# Nanobody variants against a Longimicrobium cupin protein

Target, a cupin domain-containing protein from Longimicrobium sp. (possibly a single domain of it): MKRLSADPPAARAERPSTAVLHDEANVRVIAFHLLPGQQVPPHHSAGTVLVHVVSGTGTLRGDGAEETLGPGESAVYAPGETHSIQCGEGGPLHFLAIISPRPG

Starting nanobody (VHH), 118 residues: QVQLVESGGGLVQAGGSLRLSCAASRSDLNFAFMGWYRQAPGKQRELVADISLKGRTIYADSVKGRFTIARDNAKNTAYLQMNSLKPEDTAVYYCNALEFGGRGEELWGQGTQVTVSS

The site combined target loop residues (R12, E14 to P16, V40, P41, H43 to S45, P103, G104) with strand residues (T18, V20, R28, I30, F32, I99). Numbering runs sequentially along each chain, without an antibody scheme. Structures and binding effects were all computed from predicted interfaces, not measured. Each variant was built on and compared with the template, the best design at that point.

## CDR1 and target R15

The first variant changed G to R at position 35 in CDR1, where glycine had grazed target R15. It ranked far worse. No reliable binding pose emerged, perhaps because a long, positive side chain crowded and repelled R15.

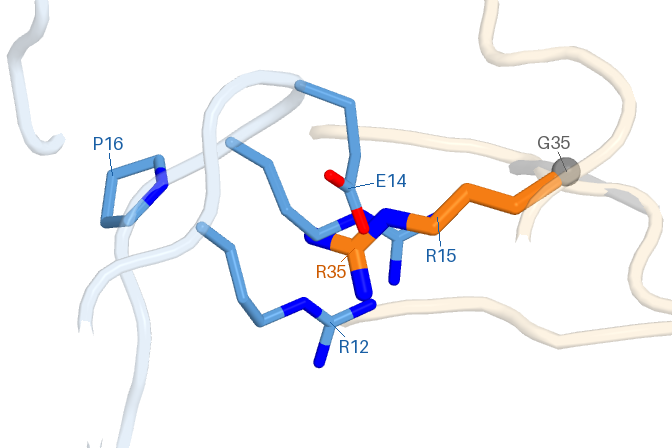
G to R at position 35, overlaid on the template's pose near target R12, E14, R15 and P16, with the old side chain gray, the new one orange and target residues blue. Here and below, any dashes link polar atoms that lie close in one sampled model; the text follows the consensus of the predictions, so the two can differ.

Nearby, F to M at position 33 replaced a ring that lay against target R15 and P16. The predicted effect was strongly negative. The complex could not be modelled with confidence, suggesting that flexible methionine was a poor substitute for a flat aromatic surface.

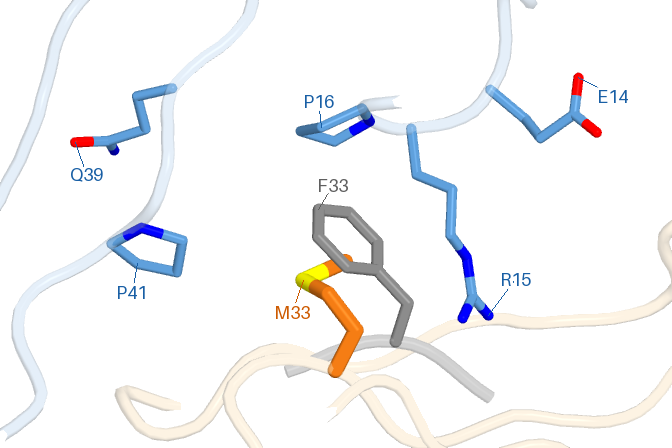
F to M at position 33, with target E14, R15, P16, Q39 and P41.

## CDR3 and the strand face

In CDR3, R to N at position 103 altered a residue whose backbone hydrogen-bonded to target R28. This was predicted to be harmless. Asparagine kept the bond, which needs no particular side chain.

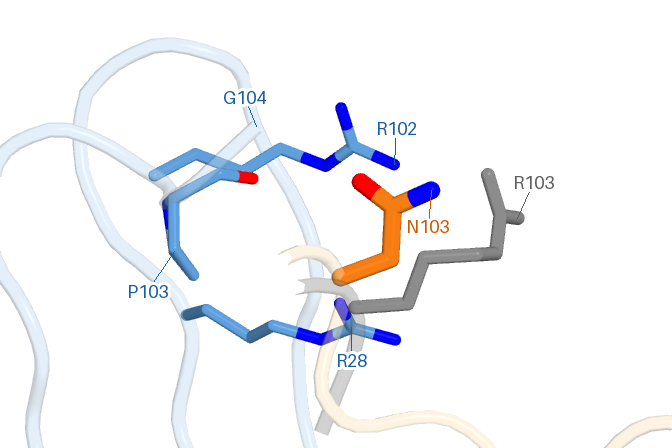
R to N at position 103, with target R28, R102, P103 and G104.

M to Y at position 34 was paired with E to W at position 105. The methionine had brushed target R15, and the glutamate had sat near the like charge of target D23. The ranking hardly moved. Y34 made a backbone hydrogen bond to R15 and W105 skimmed target R28, but binder Y37 lost its bond to target R12, so gains and losses may have cancelled.

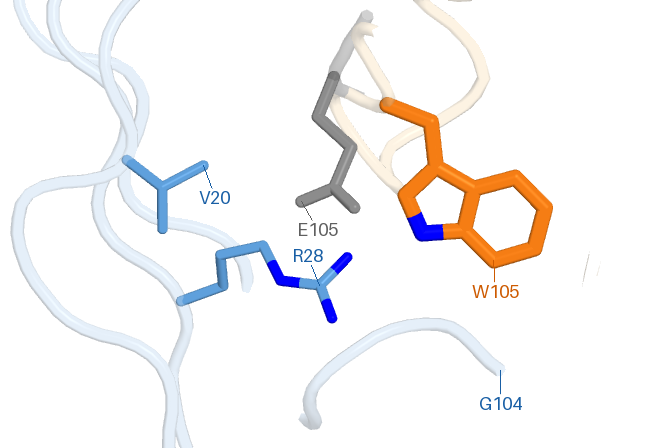
E to W at position 105, with target V20, R28 and G104.

L to V at position 98 shortened a CDR3 side chain in light contact with target R15, P16 and T18. Predicted affinity was about the same. Valine settled against R15 and the backbone of binder G104 bonded to T18, apparently too little to matter.

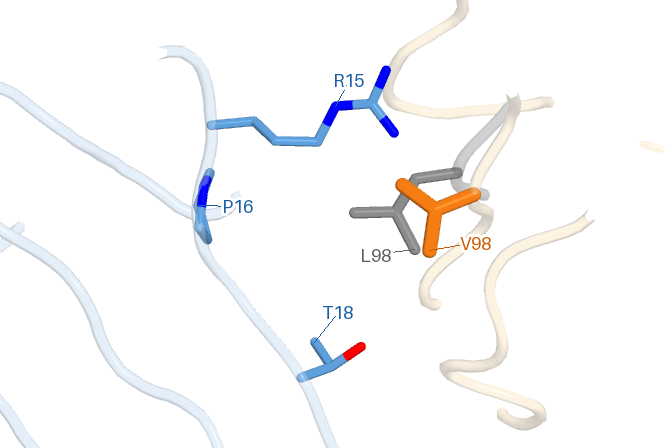
L to V at position 98, with target R15, P16 and T18.

The next variant combined I to V at position 58, a CDR2 residue resting on target E14, with G to D at position 104, which had only grazed target T18, R28 and I30. It ranked better and became the template. V58 kept its contact and D104 packed against I30. Binder L98 also met target R15, and binder R103 formed a salt bridge with target D23, though it neared target R102. The aspartate may have seated CDR3 better, but neither mutation was tested alone.

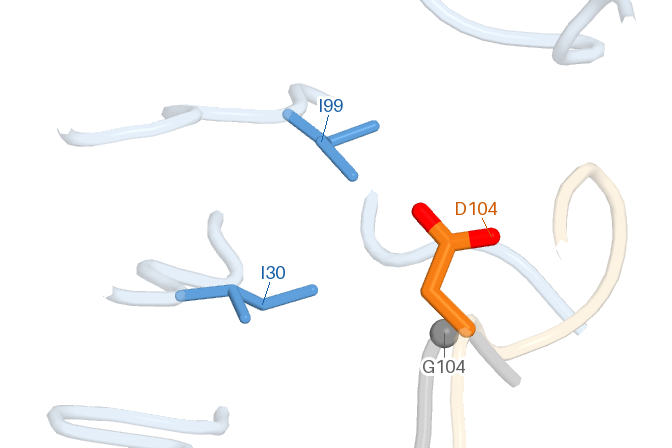
G to D at position 104, with target I30 and I99.

M to W at position 34 came with R to W at position 103. The methionine had lain at the fringe of target R15; the arginine had paired with target D23 and bonded to target R28, close to the positive charges of R28 and target R102. The predicted effect was neutral. W34 stayed peripheral, while W103 kept the backbone bond and leaned on target G104. Losing the salt bridge may have been offset by relieving repulsion.

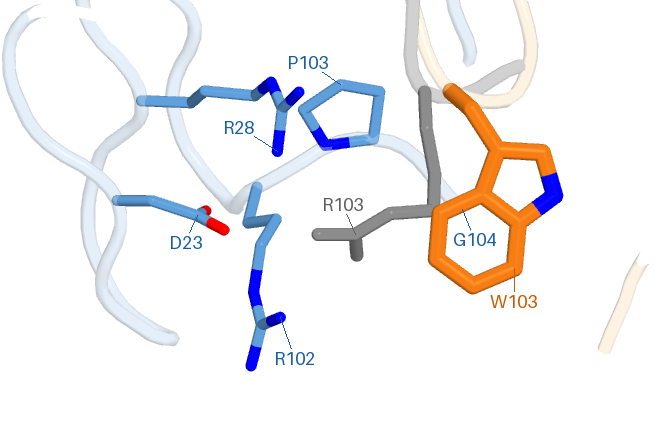
R to W at position 103, with target D23, R28, R102, P103 and G104.

R to Y at position 103 replaced the same arginine, this time alongside V to H at position 58, over target E14. Predicted affinity was lower. Y103 made the same contacts as the tryptophan had, and H58 stayed on E14 while adding a hydrogen bond to the backbone of target A13. Since position 103 had tolerated other residues, histidine was the likelier cause, although the contacts did not show why.

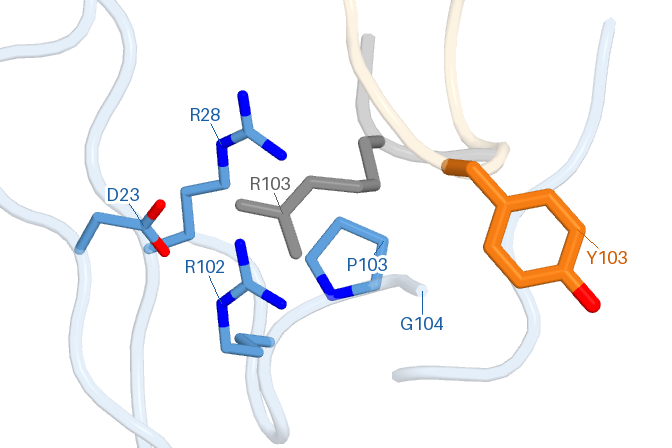
R to Y at position 103, with target D23, R28, R102, P103 and G104.

## The tip of CDR3

G to F at position 102 put a ring where glycine had lightly touched target P103 and G104. The mutation was predicted to be helpful and was carried forward. F102 lay against target G104 and formed a backbone-to-backbone hydrogen bond with it, probably securing the loop against that end of the target chain.

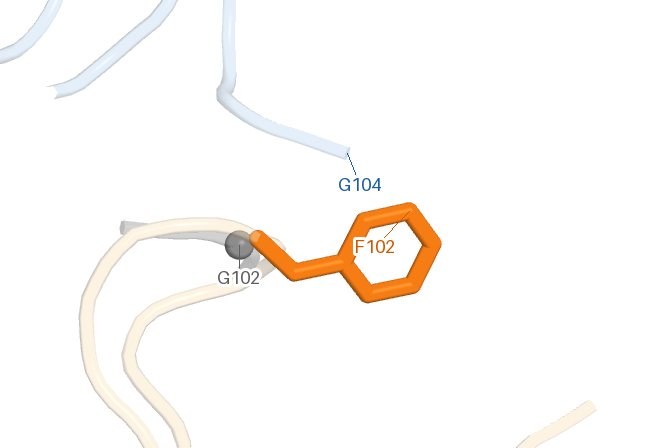
G to F at position 102, with target G104.

One residue earlier, G to D at position 101 altered a glycine that skirted target H43, H44 and S45. This variant ranked worse. Aspartate made only glancing contacts with those residues and target R28 and P103. Binder F33 and K54 reached target P41 and P42 respectively, while binder L98 left target R15, suggesting that the nanobody had shifted to accommodate the side chain.

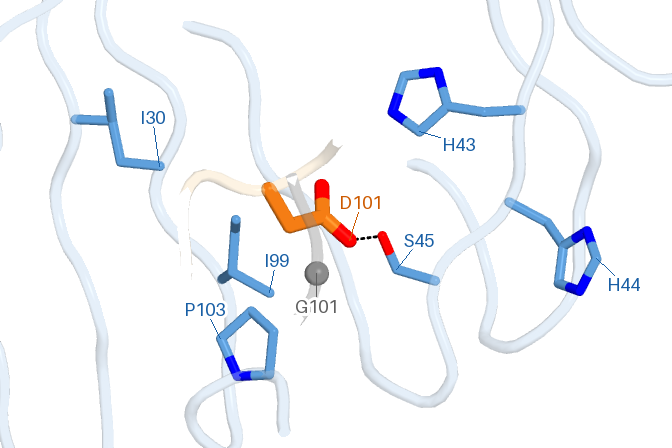
G to D at position 101, with the template overlaid on the new pose near target I30, H43, H44, S45, I99 and P103.

G to I at position 101 placed a branched hydrophobic residue beside the same target loop. Predicted affinity was much lower. Isoleucine scarcely reached target H44 and P103, and although binder F102 gained a backbone bond to target R28, binder E106 lost its salt bridge to target R15. Both results suggested that this turn needed the small size or backbone freedom of glycine.

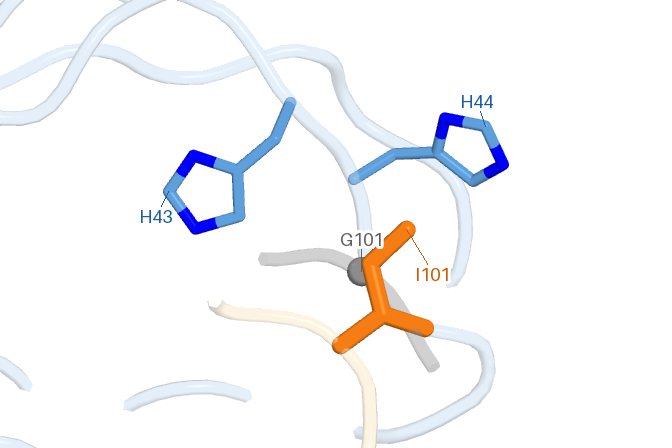
G to I at position 101, with target H43 and H44.

## The R12 to P16 loop and the hydrophobic patch

E to W at position 106 replaced a CDR3 glutamate that formed salt bridges with target R12 and R15. The variant ranked level with the template. Tryptophan packed against both arginines and hydrogen-bonded to the backbone of target P16. Other contacts rearranged, with binder Y37 and L47 losing theirs to target E14, so this looked like an even trade.

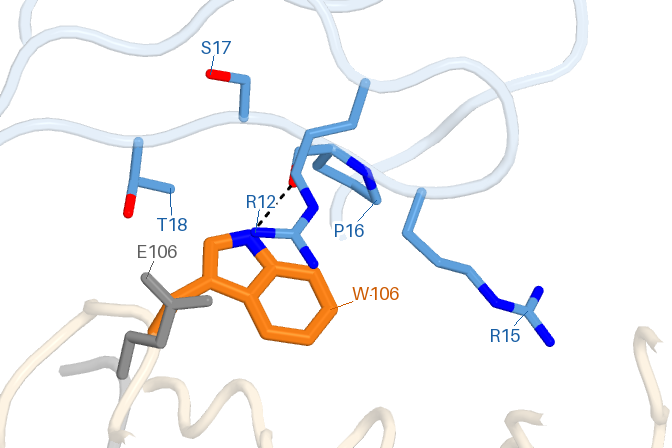
E to W at position 106, with target R12, R15, P16, S17 and T18.

F to R at position 33 and G to S at position 101 together altered the ring on target R15 and P16 and the glycine near target H43 to S45. The pair was predicted to be very harmful. No dependable pose was found. Both positions had already been sensitive, so either mutation could have been responsible.

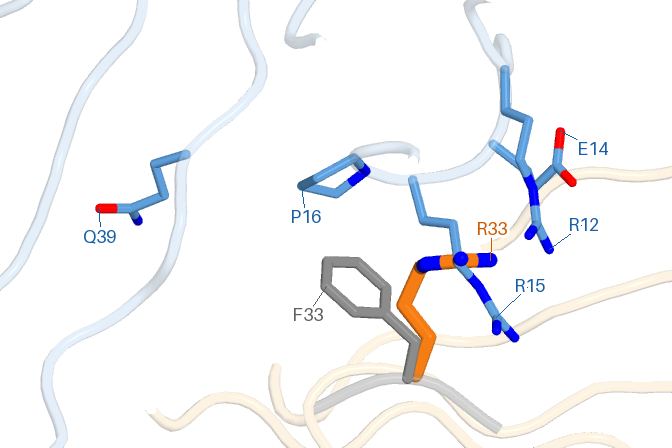
F to R at position 33, overlaid on the template's pose near target R12, E14, R15, P16 and Q39.

E to D at position 106 shortened the acid bridging target R12 and R15 by one methylene. The variant ranked far better and became the template. D106 kept only the R12 salt bridge, but the rest of CDR3 resettled: F100 reached target P16, and the backbones of F102 and D104 bonded to target R28 and T18 respectively. Backbone bonds from F102 to target G104 and from R103 to target R28 were lost. The shorter side chain may have let the loop fit more closely.

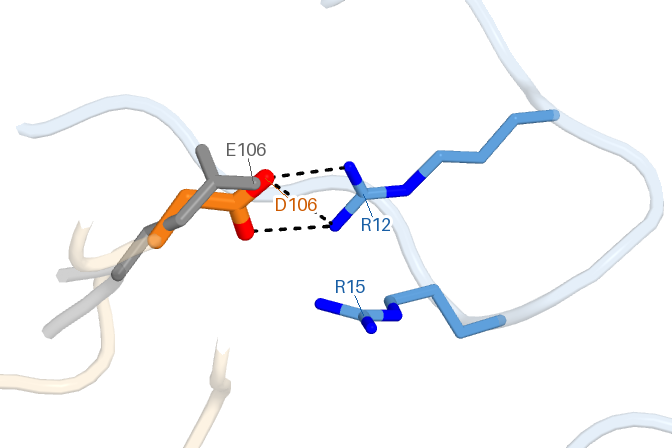
E to D at position 106, with target R12 and R15.

F to H at position 100 was combined with E to T at position 105. The phenylalanine had nestled among target P16, F32, V40, P41 and H43, and the glutamate had rested on target V20. The predicted effect was severely negative. There was no confident pose to inspect. A polar ring probably suited that largely hydrophobic patch poorly, though this variant could not separate the mutations.

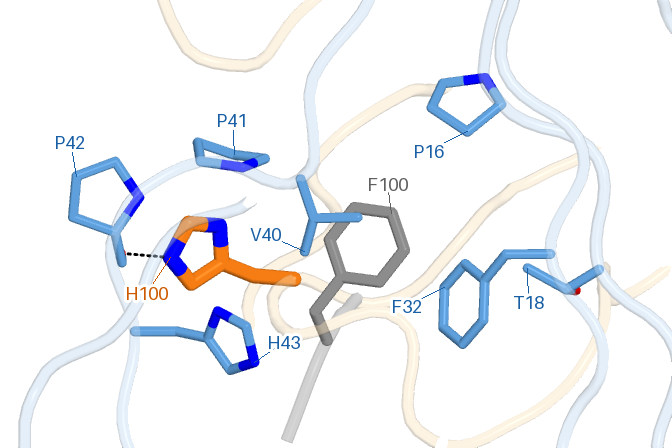
F to H at position 100, with target P16, T18, F32, V40, P41, P42 and H43.

## CDR3 across target V20 and R28

Another variant carried F to N at position 102, E to D at position 105 and D to S at position 106. The old residues had contacted target R28, P103 and G104, target V20, and target R12, respectively. Predicted affinity was essentially unchanged. N102 kept the backbone bond to R28 and D105 stayed on V20, while S106 merely brushed target R15. New backbone bonds from binder N96 to R15 and binder R103 to R28 may have compensated. In this combination, neither the ring at 102 nor the charge at 106 was essential.

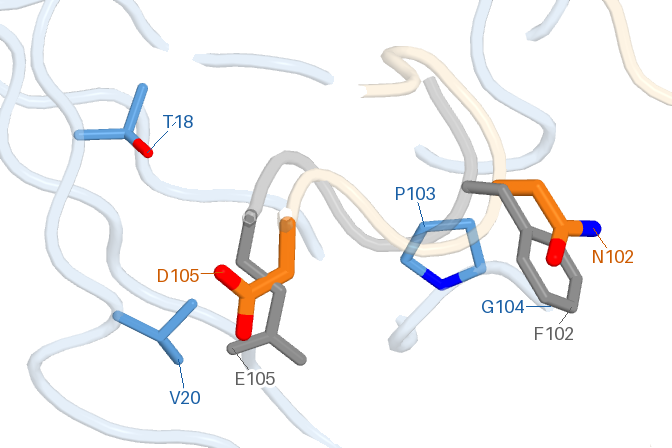
F to N at position 102 and E to D at position 105, with target T18, V20, P103 and G104.

L to I at position 29 and E to D at position 99, neither in steady contact with the target, accompanied E to T at position 105, on target V20. This variant ranked better and was kept. I29 and D99 still made no lasting contact, and T105 stayed on V20. Binder D104 gained a salt bridge to target R28, binder R103 regained its backbone bond there, and binder Y37 packed on target E14. No single mutation could be credited, but tolerance of T105 pointed to H100 as the earlier problem.

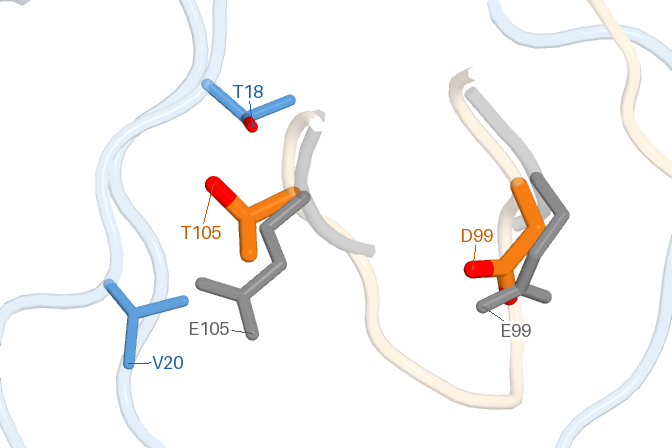
E to T at position 105 and E to D at position 99, with target T18 and V20.

## What the target favors

That last variant was the best overall, ranking far better than the start with a confidently modelled interface. It carried I29, V58, D99, F102, D104, T105 and D106.

Final nanobody: QVQLVESGGGLVQAGGSLRLSCAASRSDINFAFMGWYRQAPGKQRELVADISLKGRTVYADSVKGRFTIARDNAKNTAYLQMNSLKPEDTAVYYCNALDFGFRDTDLWGQGTQVTVSS

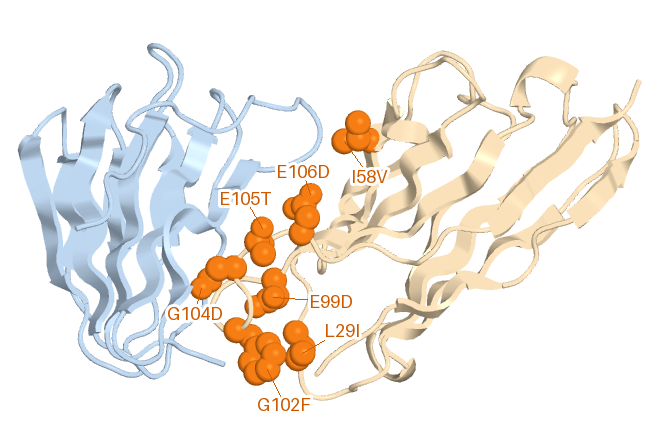
The final complex, with the target pale blue, the binder pale orange and side chains that differ from the start as orange spheres.

The predictions favor phenylalanine at binder position 33, against target R15 and P16, and at 100, in the patch around target F32, V40 and P41. Binder Y37, L47, D50 and V58 surrounded target E14, while D50, N96 and L98 held target R15; several of these were never varied.

In CDR3, the predictions favor glycine at 101, aspartate at 104 beside target R28, and a short residue at 106, with aspartate pairing with target R12. Phenylalanine at 102 helped but could be replaced in combination. Binder positions 103, bonded through its backbone, and 105, over target V20, accepted varied side chains.

The changes to avoid, by these predictions, are arginine at binder position 35, replacing F33, larger side chains at 101, and probably histidine at 58 or 100.